# An antibody Fv against ModE, one side chain at a time

The starting design was an antibody Fv modelled against a largely helical face of ModE, a DNA-binding transcriptional regulator from Bacillota.

Target sequence: MTSNKLHPVLTVRFYNSEKCFGPGLARLLLCVNDLKSLRAAAASMEMAYSKAWRIVKQSEAALGFKLLLRTTGGRHGGGAVLTSEAKTLLEKYSAYVLKLEEDGQKLFEEMFNQ

Starting design: VH: QVQLQESGPGLVKPSETLSLTCTVSGFDMFKNRLHWVRQAPGKGLEWLGVIFNVIAKRYNTPFTSRLTISVDTSKNQFSLKLSSVTAADTAVYYCARVYRGTLAHWGQGTLVTVSS VL: EIVLTQSPDFQSVTPKEKVTITCRASQSVKKFLHWYQQKPDQSPKLLIKHASTLVSGIPSRFSGSGSGTDFTLTINSLEAEDAATYYCQQNEKSPYTFGQGTKLEIK

Backbone model:
Amino acid sequence: MTSNKLHPVLTVRFYNSEKCFGPGLARLLLCVNDLKSLRAAAASMEMAYSKAWRIVKQSEAALGFKLLLRTTGGRHGGGAVLTSEAKTLLEKYSAYVLKLEEDGQKLFEEMFNQ
Amino acid sequence: QVQLQESGPGLVKPSETLSLTCTVSGFDMFKNRLHWVRQAPGKGLEWLGVIFNVIAKRYNTPFTSRLTISVDTSKNQFSLKLSSVTAADTAVYYCARVYRGTLAHWGQGTLVTVSS
Amino acid sequence: EIVLTQSPDFQSVTPKEKVTITCRASQSVKKFLHWYQQKPDQSPKLLIKHASTLVSGIPSRFSGSGSGTDFTLTINSLEAEDAATYYCQQNEKSPYTFGQGTKLEIK
């Protein structure tokens, strides 16, 4: 007997009339939180720095608050950290996605792999 | 090919912090739920916690004050830190990946002994 | 927290005989109960997922049944290589939990 290879994949995006937040930006912010640098975070994702900056600015405009703060005079010669608003959004987004992933997999199993 | 491999010190002194790393390959760690499970010598399996997307974490209740699970986004690694260890924390520690809703892929395990 | 209680804790078994191991959950886990085999000095190996689905590559002598709170792992004709410890595990509710284990030895 061979197991069923069909499986769900979920992509979660938040809108308020325009795209505000999604998996690409969430991953970028996770990398910034770890690396304390948007340039390093973008590089780790093989993303152009200018694209990373544009994505952040577009989201900030749509959300109505800043996601990043520029750090000055630090040991790294400048960089970025997440705002408290960005950390809260990222925590809630990640928890929301984790719950949906778990529940979605179980729901799929109940509905399609009886 | 999916692989998970635990690494860390074999010996940790009481009251110190146990620190382990799981190196992964063959899948995107940001898209996968990753778990730590341990097994004391001669005992059963104990679930420690899960991480998804670096920041989304859940820990088994007895460990909420001592356990940290984290991801190093640049190294394909996720880590476990357990503070204030005692002899009761002596165990083989496993990392594992959820595949199709179950813990299907496991590392080989690494023994950590807590002793003076 | 959902407690999983396995029965028996230990069993000494003659080859070719049928072995039945039970797992009882303290509250319903629906079908989200899984069975693992662990041989000495090895990591756990998934045998049965979602109560009754045999994992690819696992011998057909293994089967699982049950739903809700009462689950059974069956080995229809025990082989010597089946001497191991067997665990049930649930992921219906966090925290995820394992049964205490059932050790099978060959007589």
């Amino acid at each position: 007997m061979t197991s069923n290879k069909l499986h769900p994949v979920l992509t979660v995006r938040f809108y308020n009339s325009e795209k505000c937040f999604g998996p690409g930006l969430a991953r970028l912010l996770l990398c910034v939180n770890d690396l304390k640098s948007l340039r390093a975070a973008a590089a780790s994702m093989e993303m152009a720095y200018s694209k990373a900056w544009r994505i952040v600015k577009q989201s900030e405009a749509a959300l109505g608050f800043k996601l990043l703060l520029r750090t000055t005079g630090g040991r790294h010669g400048g960089g970025a950290v997440l705002t408290s608003e960005a950390k809260t959004l990222l925590e809630k987004y990640s928890a929301y996605v984790l719950k949906l992933e778990e529940d979605g997999q179980k729901l799929f199993e109940e509905m399609f792999n009886q | 090919q999916v692989q998970l491999q635990e690494s860390g010190p074999g010996l940790v002194k009481p009251s110190e912090t146990l620190s382990l790393t799981c190196t992964v390959s063959g899948f995107d760690m940001f898209k996968n739920r990753l778990h730590w499970v341990r097994q004391a010598p001669g005992k059963g399996l104990e679930w420690l916690g899960v991480i998804f997307n670096v920041i989304a974490k859940r820990y088994n209740t007895p460990f909420t004050s001592r356990l940290t699970i984290s991801v190093d986004t640049s190294k394909n690694q996720f880590s476990l830190k357990l503070s204030s260890v005692t002899a009761a924390d002596t165990a083989v520690y496993y990392c594992a990946r959820v595949y199709r809703g179950t813990l299907a892929h496991w590392g080989q395990g690494t023994l950590v002994t807590v002793s003076s | 927290e959902i407690v999983l209680t396995q029965s028996p804790d230990f069993q000494s078994v003659t080859p070719k005989e049928k072995v039945t191991i039970t797992c009882r959950a303290s509250q319903s886990v629906k079908k989200f109960l899984h069975w693992y085999q662990q041989k000495p000095d090895q990591s756990p190996k998934l045998l049965i997922k979602h109560a009754s689905t045999l994992v690819s590559g696992i011998p057909s002598r293994f089967s699982g049944s049950g739903s809700g709170t009462d689950f059974t792992l069956t080995i229809n004709s025990l082989e010597a290589e089946d001497a191991a410890t067997y665990y049930c595990q649930q992921n219906e509710k966090s925290p995820y939990t394992f049964g205490q284990g059932t050790k099978l030895e060959i007589k």

Numbering runs sequentially along each chain and follows no antibody scheme. Binder residues carry the label VH or VL, and residues without it belong to the target.

CDR-H2 lay across a mostly nonpolar patch, with VH F52 against target V97 and L98, VH V54 and VH I55 against L30, and VH A56 against S94 and L98. Salt bridges surrounded this patch, joining VH D28 to target R27 and VH R58 to E102, while CDR-H3 reached a target loop at K5 and H7. The VL loops covered a charged helical stretch bearing K106, E109 and E110.

Each step was made on the best design so far, called the working design, and compared with it. All structures and effects described here came from computation, and none was measured in an experiment.

## CDR-H1 beside target R27

Step 1 made the substitution VH F30K, and predicted affinity stayed about the same. The phenylalanine had rested on target R27 and L30, whereas lysine put a positive charge close to R27. Contacts also shifted elsewhere: among other changes, VH R33 gained a salt bridge to E101 and VH V54 lost its packing on L30. Such gains may have offset the losses, so an unfavorable charge pair did not by itself settle the outcome.

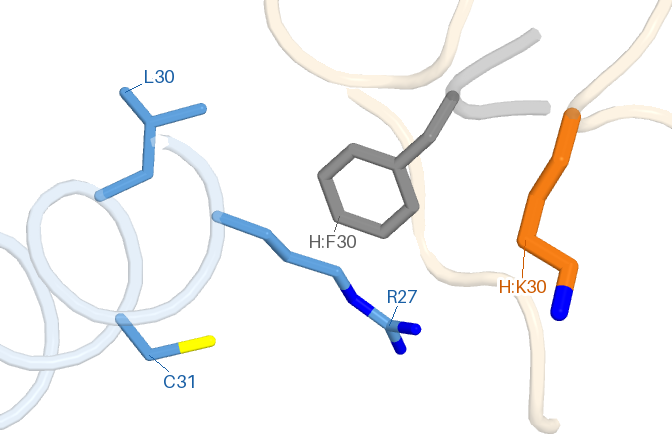
VH F30K beside target R27, L30 and C31, with the old side chain in gray, the new one in orange and target residues in blue. These views use one predicted model apiece and draw its polar contacts as dashes; the text goes by what most predictions agree on, which may be fewer bonds.

Step 2 combined VH F30W with VH I55L in CDR-H2, and the pair ranked level with the working design. Tryptophan kept the contacts with target R27 and L30 and extended to C31. Leucine held on to L30 but no longer met E91. The two substitutions could have been individually neutral or could have cancelled, and neither was kept.

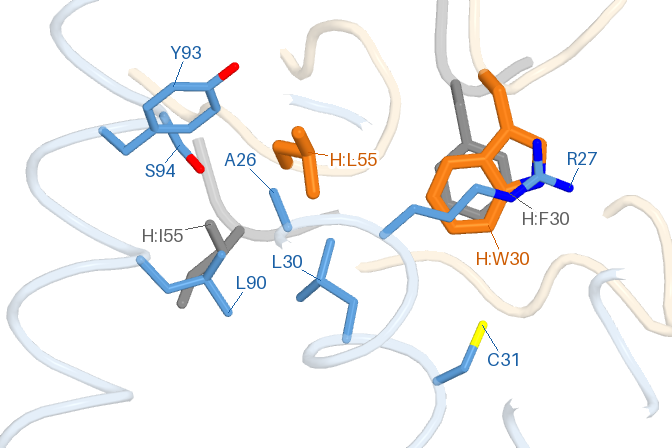
VH F30W and VH I55L among target residues including R27, L30, C31 and S94.

## CDR-H3 and the target's N-terminal loop

In step 3, VH R100H left predicted affinity essentially unchanged. Arginine had hydrogen-bonded to the backbone of target K5 and to H7, and had also leaned on H7. Histidine lay against both residues without those bonds. Hydrogen bonds to an exposed loop compete with water, which may explain why simple packing served as well.

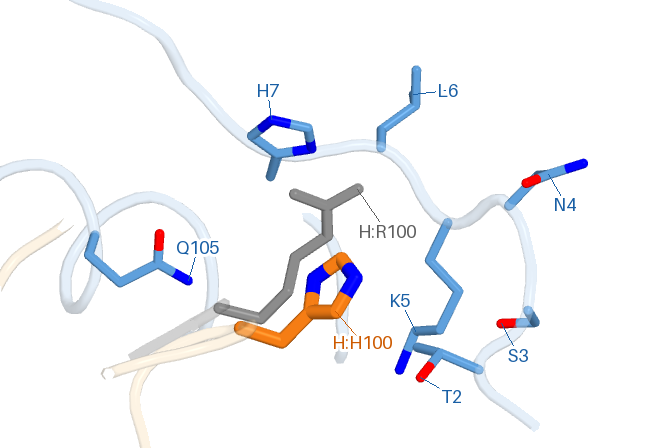
VH R100H beside the target segment from T2 to H7, with Q105 also shown.

## CDR-H2 and the surrounding loops

Step 4 paired VH N53S with VH V54T and ranked about the same. The asparagine had only grazed target L30, S94 and V97, and serine stayed at the fringe of L30 and S94. Threonine, shaped like valine but more polar, loosened the contact with L30. These small CDR-H2 side chains appeared to contribute little as they stood.

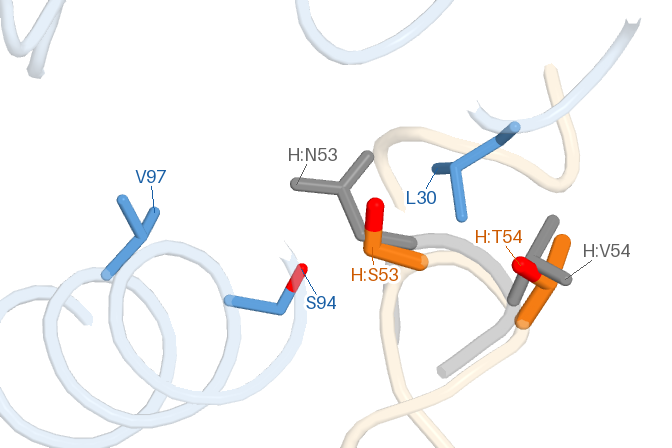
VH N53S and VH V54T facing target L30, S94 and V97.

Step 5 introduced VH N53R together with VL N91G in CDR-L3, with no clear change in predicted affinity. The longer arginine reached far enough to pack against target V97. On the VL side, the backbone hydrogen bond to K106 gave way to a glancing contact. A gain may have balanced a loss, but the pair could not show this, and the starting design remained in place.

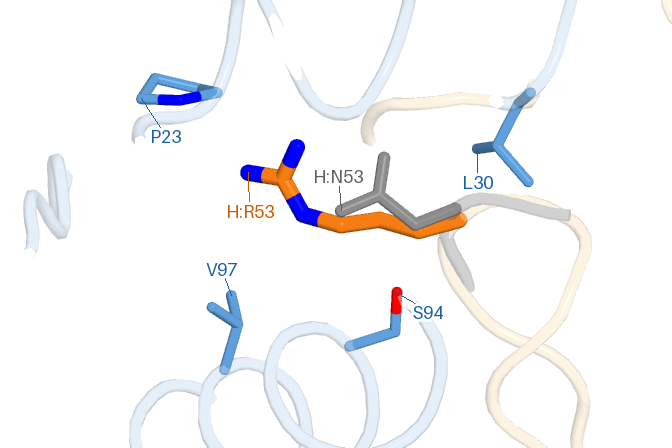
VH N53R near target P23, L30, S94 and V97.

Step 6 made VH K31D in CDR-H1 and VL K31I in CDR-L1, and predicted affinity increased. Neither lysine nor aspartate at VH 31 had a lasting contact with the target. VL K31 had engaged E109 through packing, a salt bridge and a hydrogen bond to its backbone, and isoleucine exchanged all of these for packing on Q114. The contacts did not readily explain the gain, and neither substitution was tested alone. Both entered the working design.

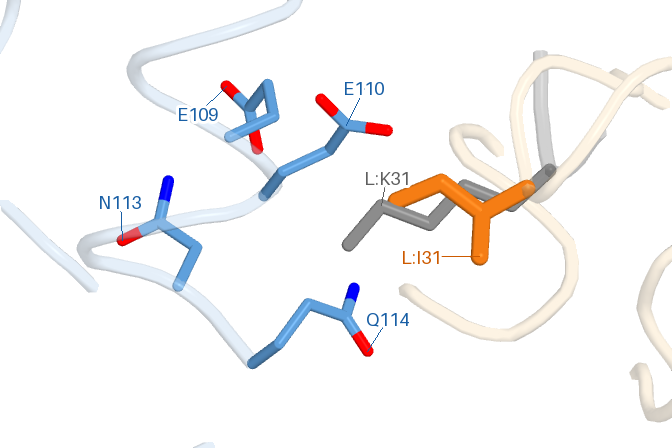
VL K31I beside target E109, E110, N113 and Q114.

## The helix face around target L98 and E102

With VH F52L in step 7, predicted affinity was far lower. The CDR-H2 phenylalanine had spanned target V97 and L98, but leucine reached only L98, and VH R33 also lost its packing against E102. Leucine is hydrophobic too, so the likely requirement was the breadth and flat shape of the ring, which could both cover the helix and support a neighbor. Phenylalanine stayed.

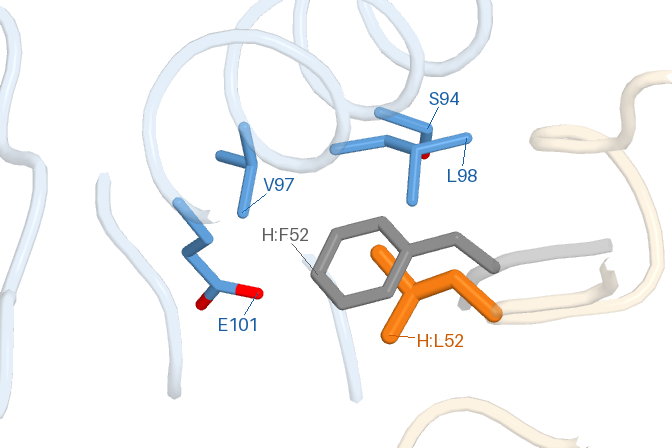
VH F52L against target S94, V97, L98 and E101.

Step 8, VH R58K in CDR-H2, ranked on a par with the working design. Lysine formed a salt bridge to target E102 just as arginine had. An amino group apparently served this acidic partner as well as a guanidinium group, and with nothing gained, arginine was retained.

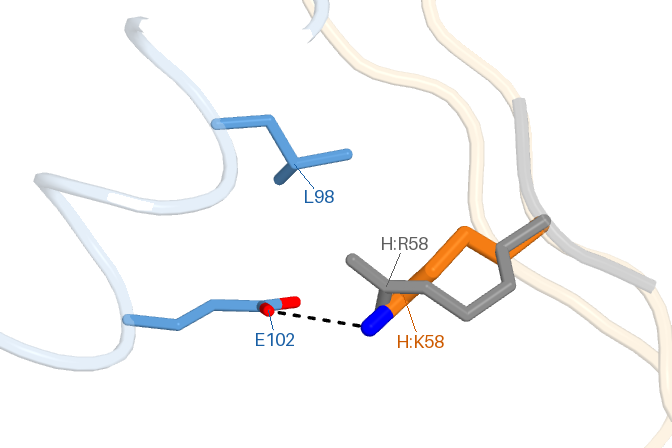
VH R58K beside target L98 and E102.

The substitution in step 9 was VH A56H, which ranked far worse and was dropped. Alanine had fitted its methyl group against target S94 and L98. The histidine variant could not be placed reliably on the target, so its contacts were unknown. A plausible reading is that CDR-H2 approached the helix too closely here to admit a ring.

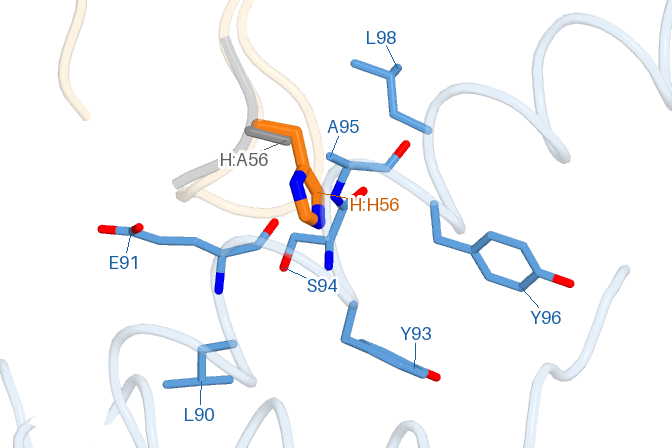
VH A56H laid onto the earlier design's pose, near target E91, S94, A95 and L98.

Step 10 tested VH R58L, and predicted affinity decreased. The salt bridge to target E102 disappeared, and leucine found no stable contact to replace it, so it was not kept. Set beside the tolerated lysine of step 8, this suggested that the position needed a positive charge on a side chain long enough to reach E102.

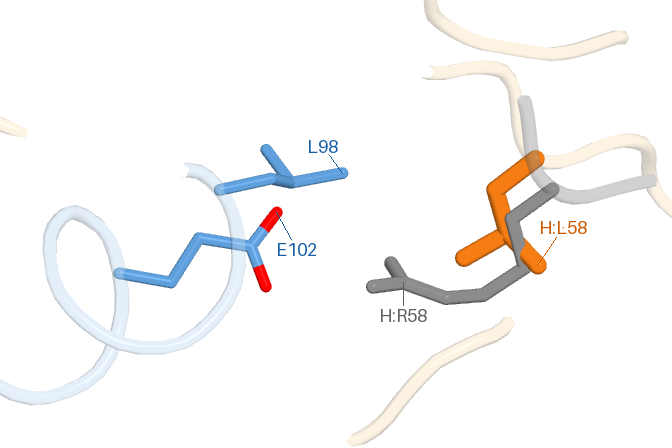
VH R58L beside target L98 and E102.

In step 11, VH R33Q in CDR-H1 made little difference to the ranking. Arginine had lain against target L98 and E102. Glutamine kept only L98, and VH A56 lost its own contact with that leucine. Unlike VH R58, this arginine had been packing on E102 without a salt bridge to it, which may be why its charge was dispensable. The working design did not change.

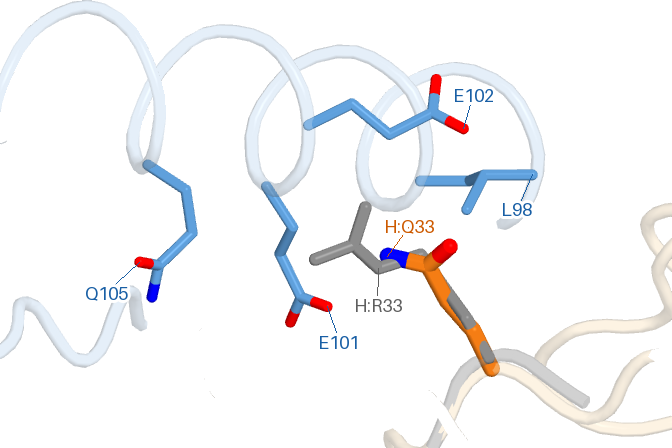
VH R33Q facing target L98, E101, E102 and Q105.

## The tip of CDR-H2 and the CDR-L2 edge

Step 12 made VH N53M, and predicted affinity was higher. Where asparagine had merely brushed target L30 and S94, methionine settled against Y93, S94 and V97. Nearby, VH F30 gained contact with A26 and VH I55 with S94. A flexible, nonpolar side chain probably filled space that asparagine and serine left open, and that the charged arginine of step 5 had used only in part. VH M53 was carried forward.

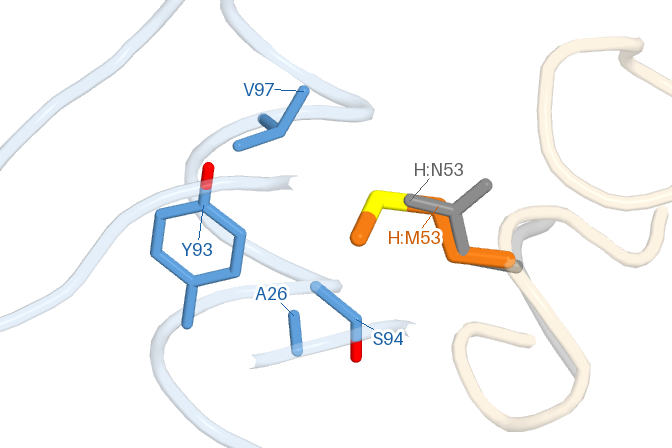
VH N53M among target A26, Y93, S94 and V97.

Step 13 placed VL T53D in CDR-L2 and ranked much as before. Threonine had been at the limit of contact with target K5, while aspartate sat close to the similarly charged E109. Any repulsion was apparently small, perhaps because solvent screened it at this edge. The substitution was not adopted.

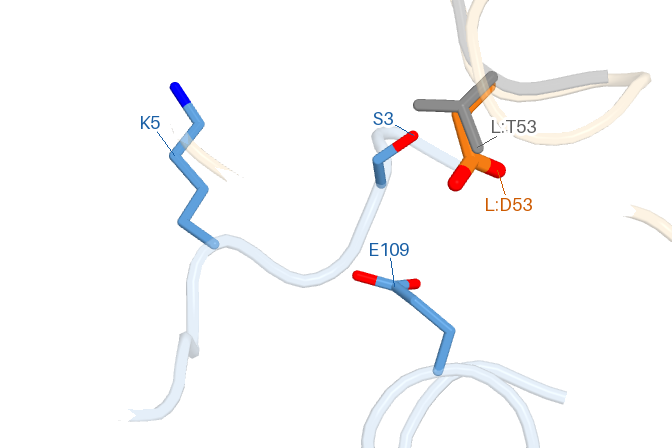
VL T53D near target S3, K5 and E109.

In step 14, VH V54W increased predicted affinity. Valine had touched target L30 alone, whereas the indole spread over R27, L30 and C31. VH F30 gave up its contacts with A26 and L30, and a close approach between the negative charges of VH D72 and target D34 disappeared. Broader coverage of this helix was the likeliest source of the gain, possibly helped by reduced repulsion. That also fitted step 4, where disturbing the small valine contact had cost little. VH W54 joined the working design.

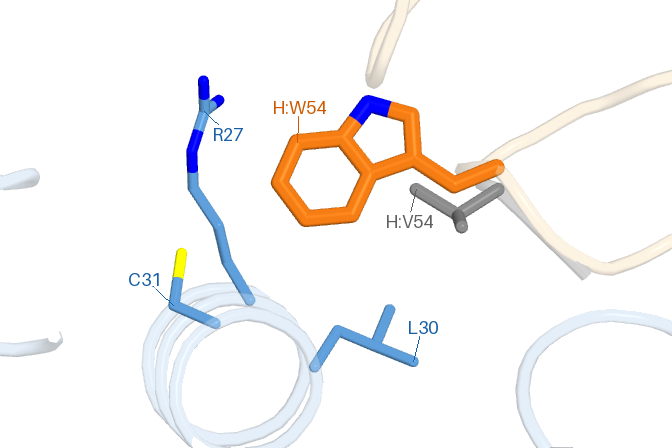
VH V54W against target R27, L30 and C31.

Step 15, VH M53H, ranked worse. Histidine met target Y93, S94 and V97 as methionine had, and even added a hydrogen bond to S94. That bond presumably did not repay the cost of burying a rigid, polar ring where a pliable, nonpolar chain had been. Methionine remained.

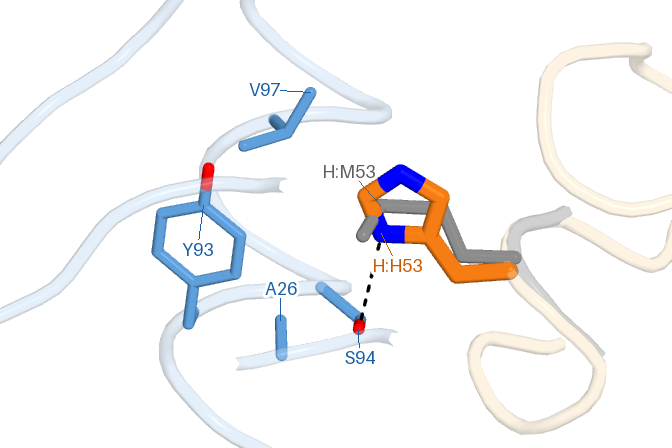
VH M53H among target A26, Y93, S94 and V97.

## The polar rim

Step 16 introduced VL S56R in CDR-L2, and predicted affinity held steady. Neither serine nor arginine made a persistent contact with the target. The added charge seemed to have no partner within useful reach, and serine stayed.

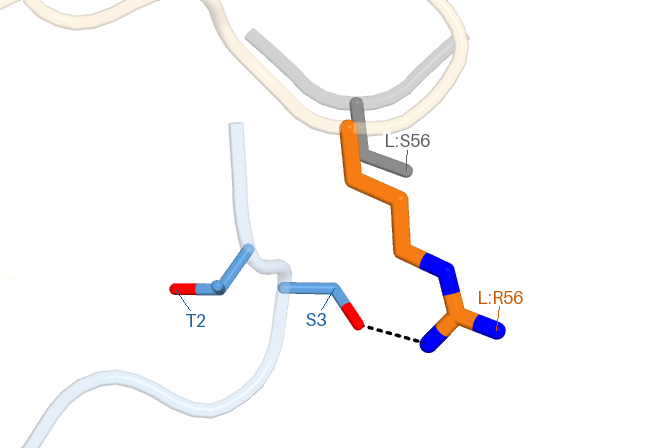
VL S56R with target T2 and S3.

Step 17 reversed a charge in CDR-H3 with VH R100E and ranked about the same. Arginine's hydrogen bond and packing with target H7 were replaced by a hydrogen bond from glutamate to S3. Together with the histidine of step 3, this suggested that the target loop offered alternative contacts to quite different polar side chains. Arginine was retained.

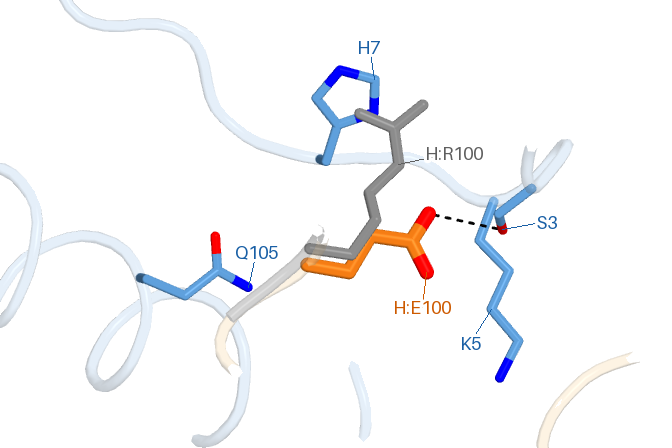
VH R100E near target S3, K5, H7 and Q105.

Step 18 repeated VH R58K, now alongside VH M53 and VH W54, and predicted affinity was again unchanged. Lysine preserved the salt bridge to target E102 and this time also lay against L98. The extra contact brought no evident benefit, consistent with charge being what mattered here, and the substitution was not kept.

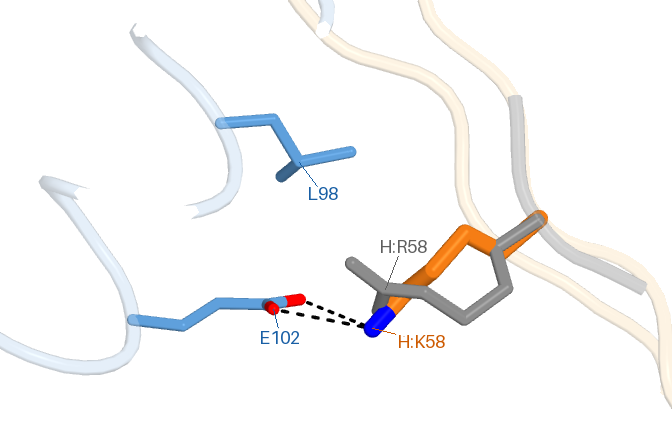
VH R58K with target L98 and E102.

## The whole interface

The best design overall was the one reached in step 14, carrying VH K31D, VH N53M, VH V54W and VL K31I. It ranked far better than the start, and its interface was predicted with confidence.

Final design: VH: QVQLQESGPGLVKPSETLSLTCTVSGFDMFDNRLHWVRQAPGKGLEWLGVIFMWIAKRYNTPFTSRLTISVDTSKNQFSLKLSSVTAADTAVYYCARVYRGTLAHWGQGTLVTVSS VL: EIVLTQSPDFQSVTPKEKVTITCRASQSVKIFLHWYQQKPDQSPKLLIKHASTLVSGIPSRFSGSGSGTDFTLTINSLEAEDAATYYCQQNEKSPYTFGQGTKLEIK

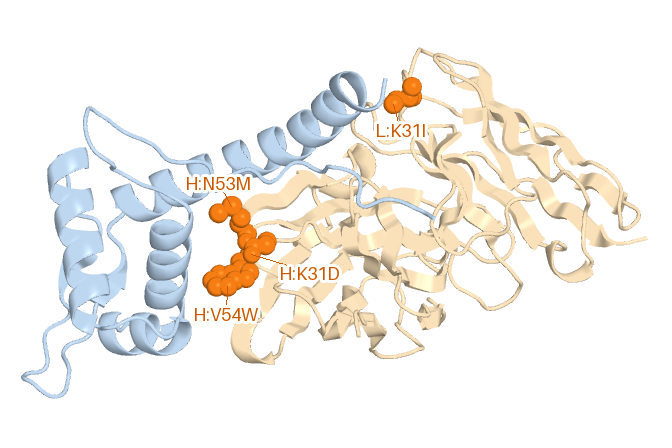
The whole final complex, with the target in pale blue, the binder in pale orange and the side chains that differ from the start as orange spheres.

## What this target wanted from a binder

The predictions favored a CDR-H2 closely fitted to the helical surface around target L30 and Y93 to L98. That meant an aromatic ring at VH 52 over V97 and L98, a flexible nonpolar chain at VH 53 against Y93, S94 and V97, and a broad aromatic at VH 54 across R27, L30 and C31. At VH 56 they favored keeping the small alanine, and at VH 58 a positive charge, either arginine or lysine, paired with E102.

Around this core, the best design retained salt bridges from VH D28 to target R27 and from VL K30 to E110, along with VL F32 over K106, E109 and E110, although these positions were never varied. VH D31 and VL I31 were favored as a pair. VH 30, VH 33, VH 100, VL 53 and VL 56 tolerated the substitutions tried without rewarding them.

The changes to avoid, by these predictions, were trimming VH 52 to leucine, putting a bulky ring at VH 56, replacing the methionine at VH 53 with a polar ring, and removing the positive charge at VH 58.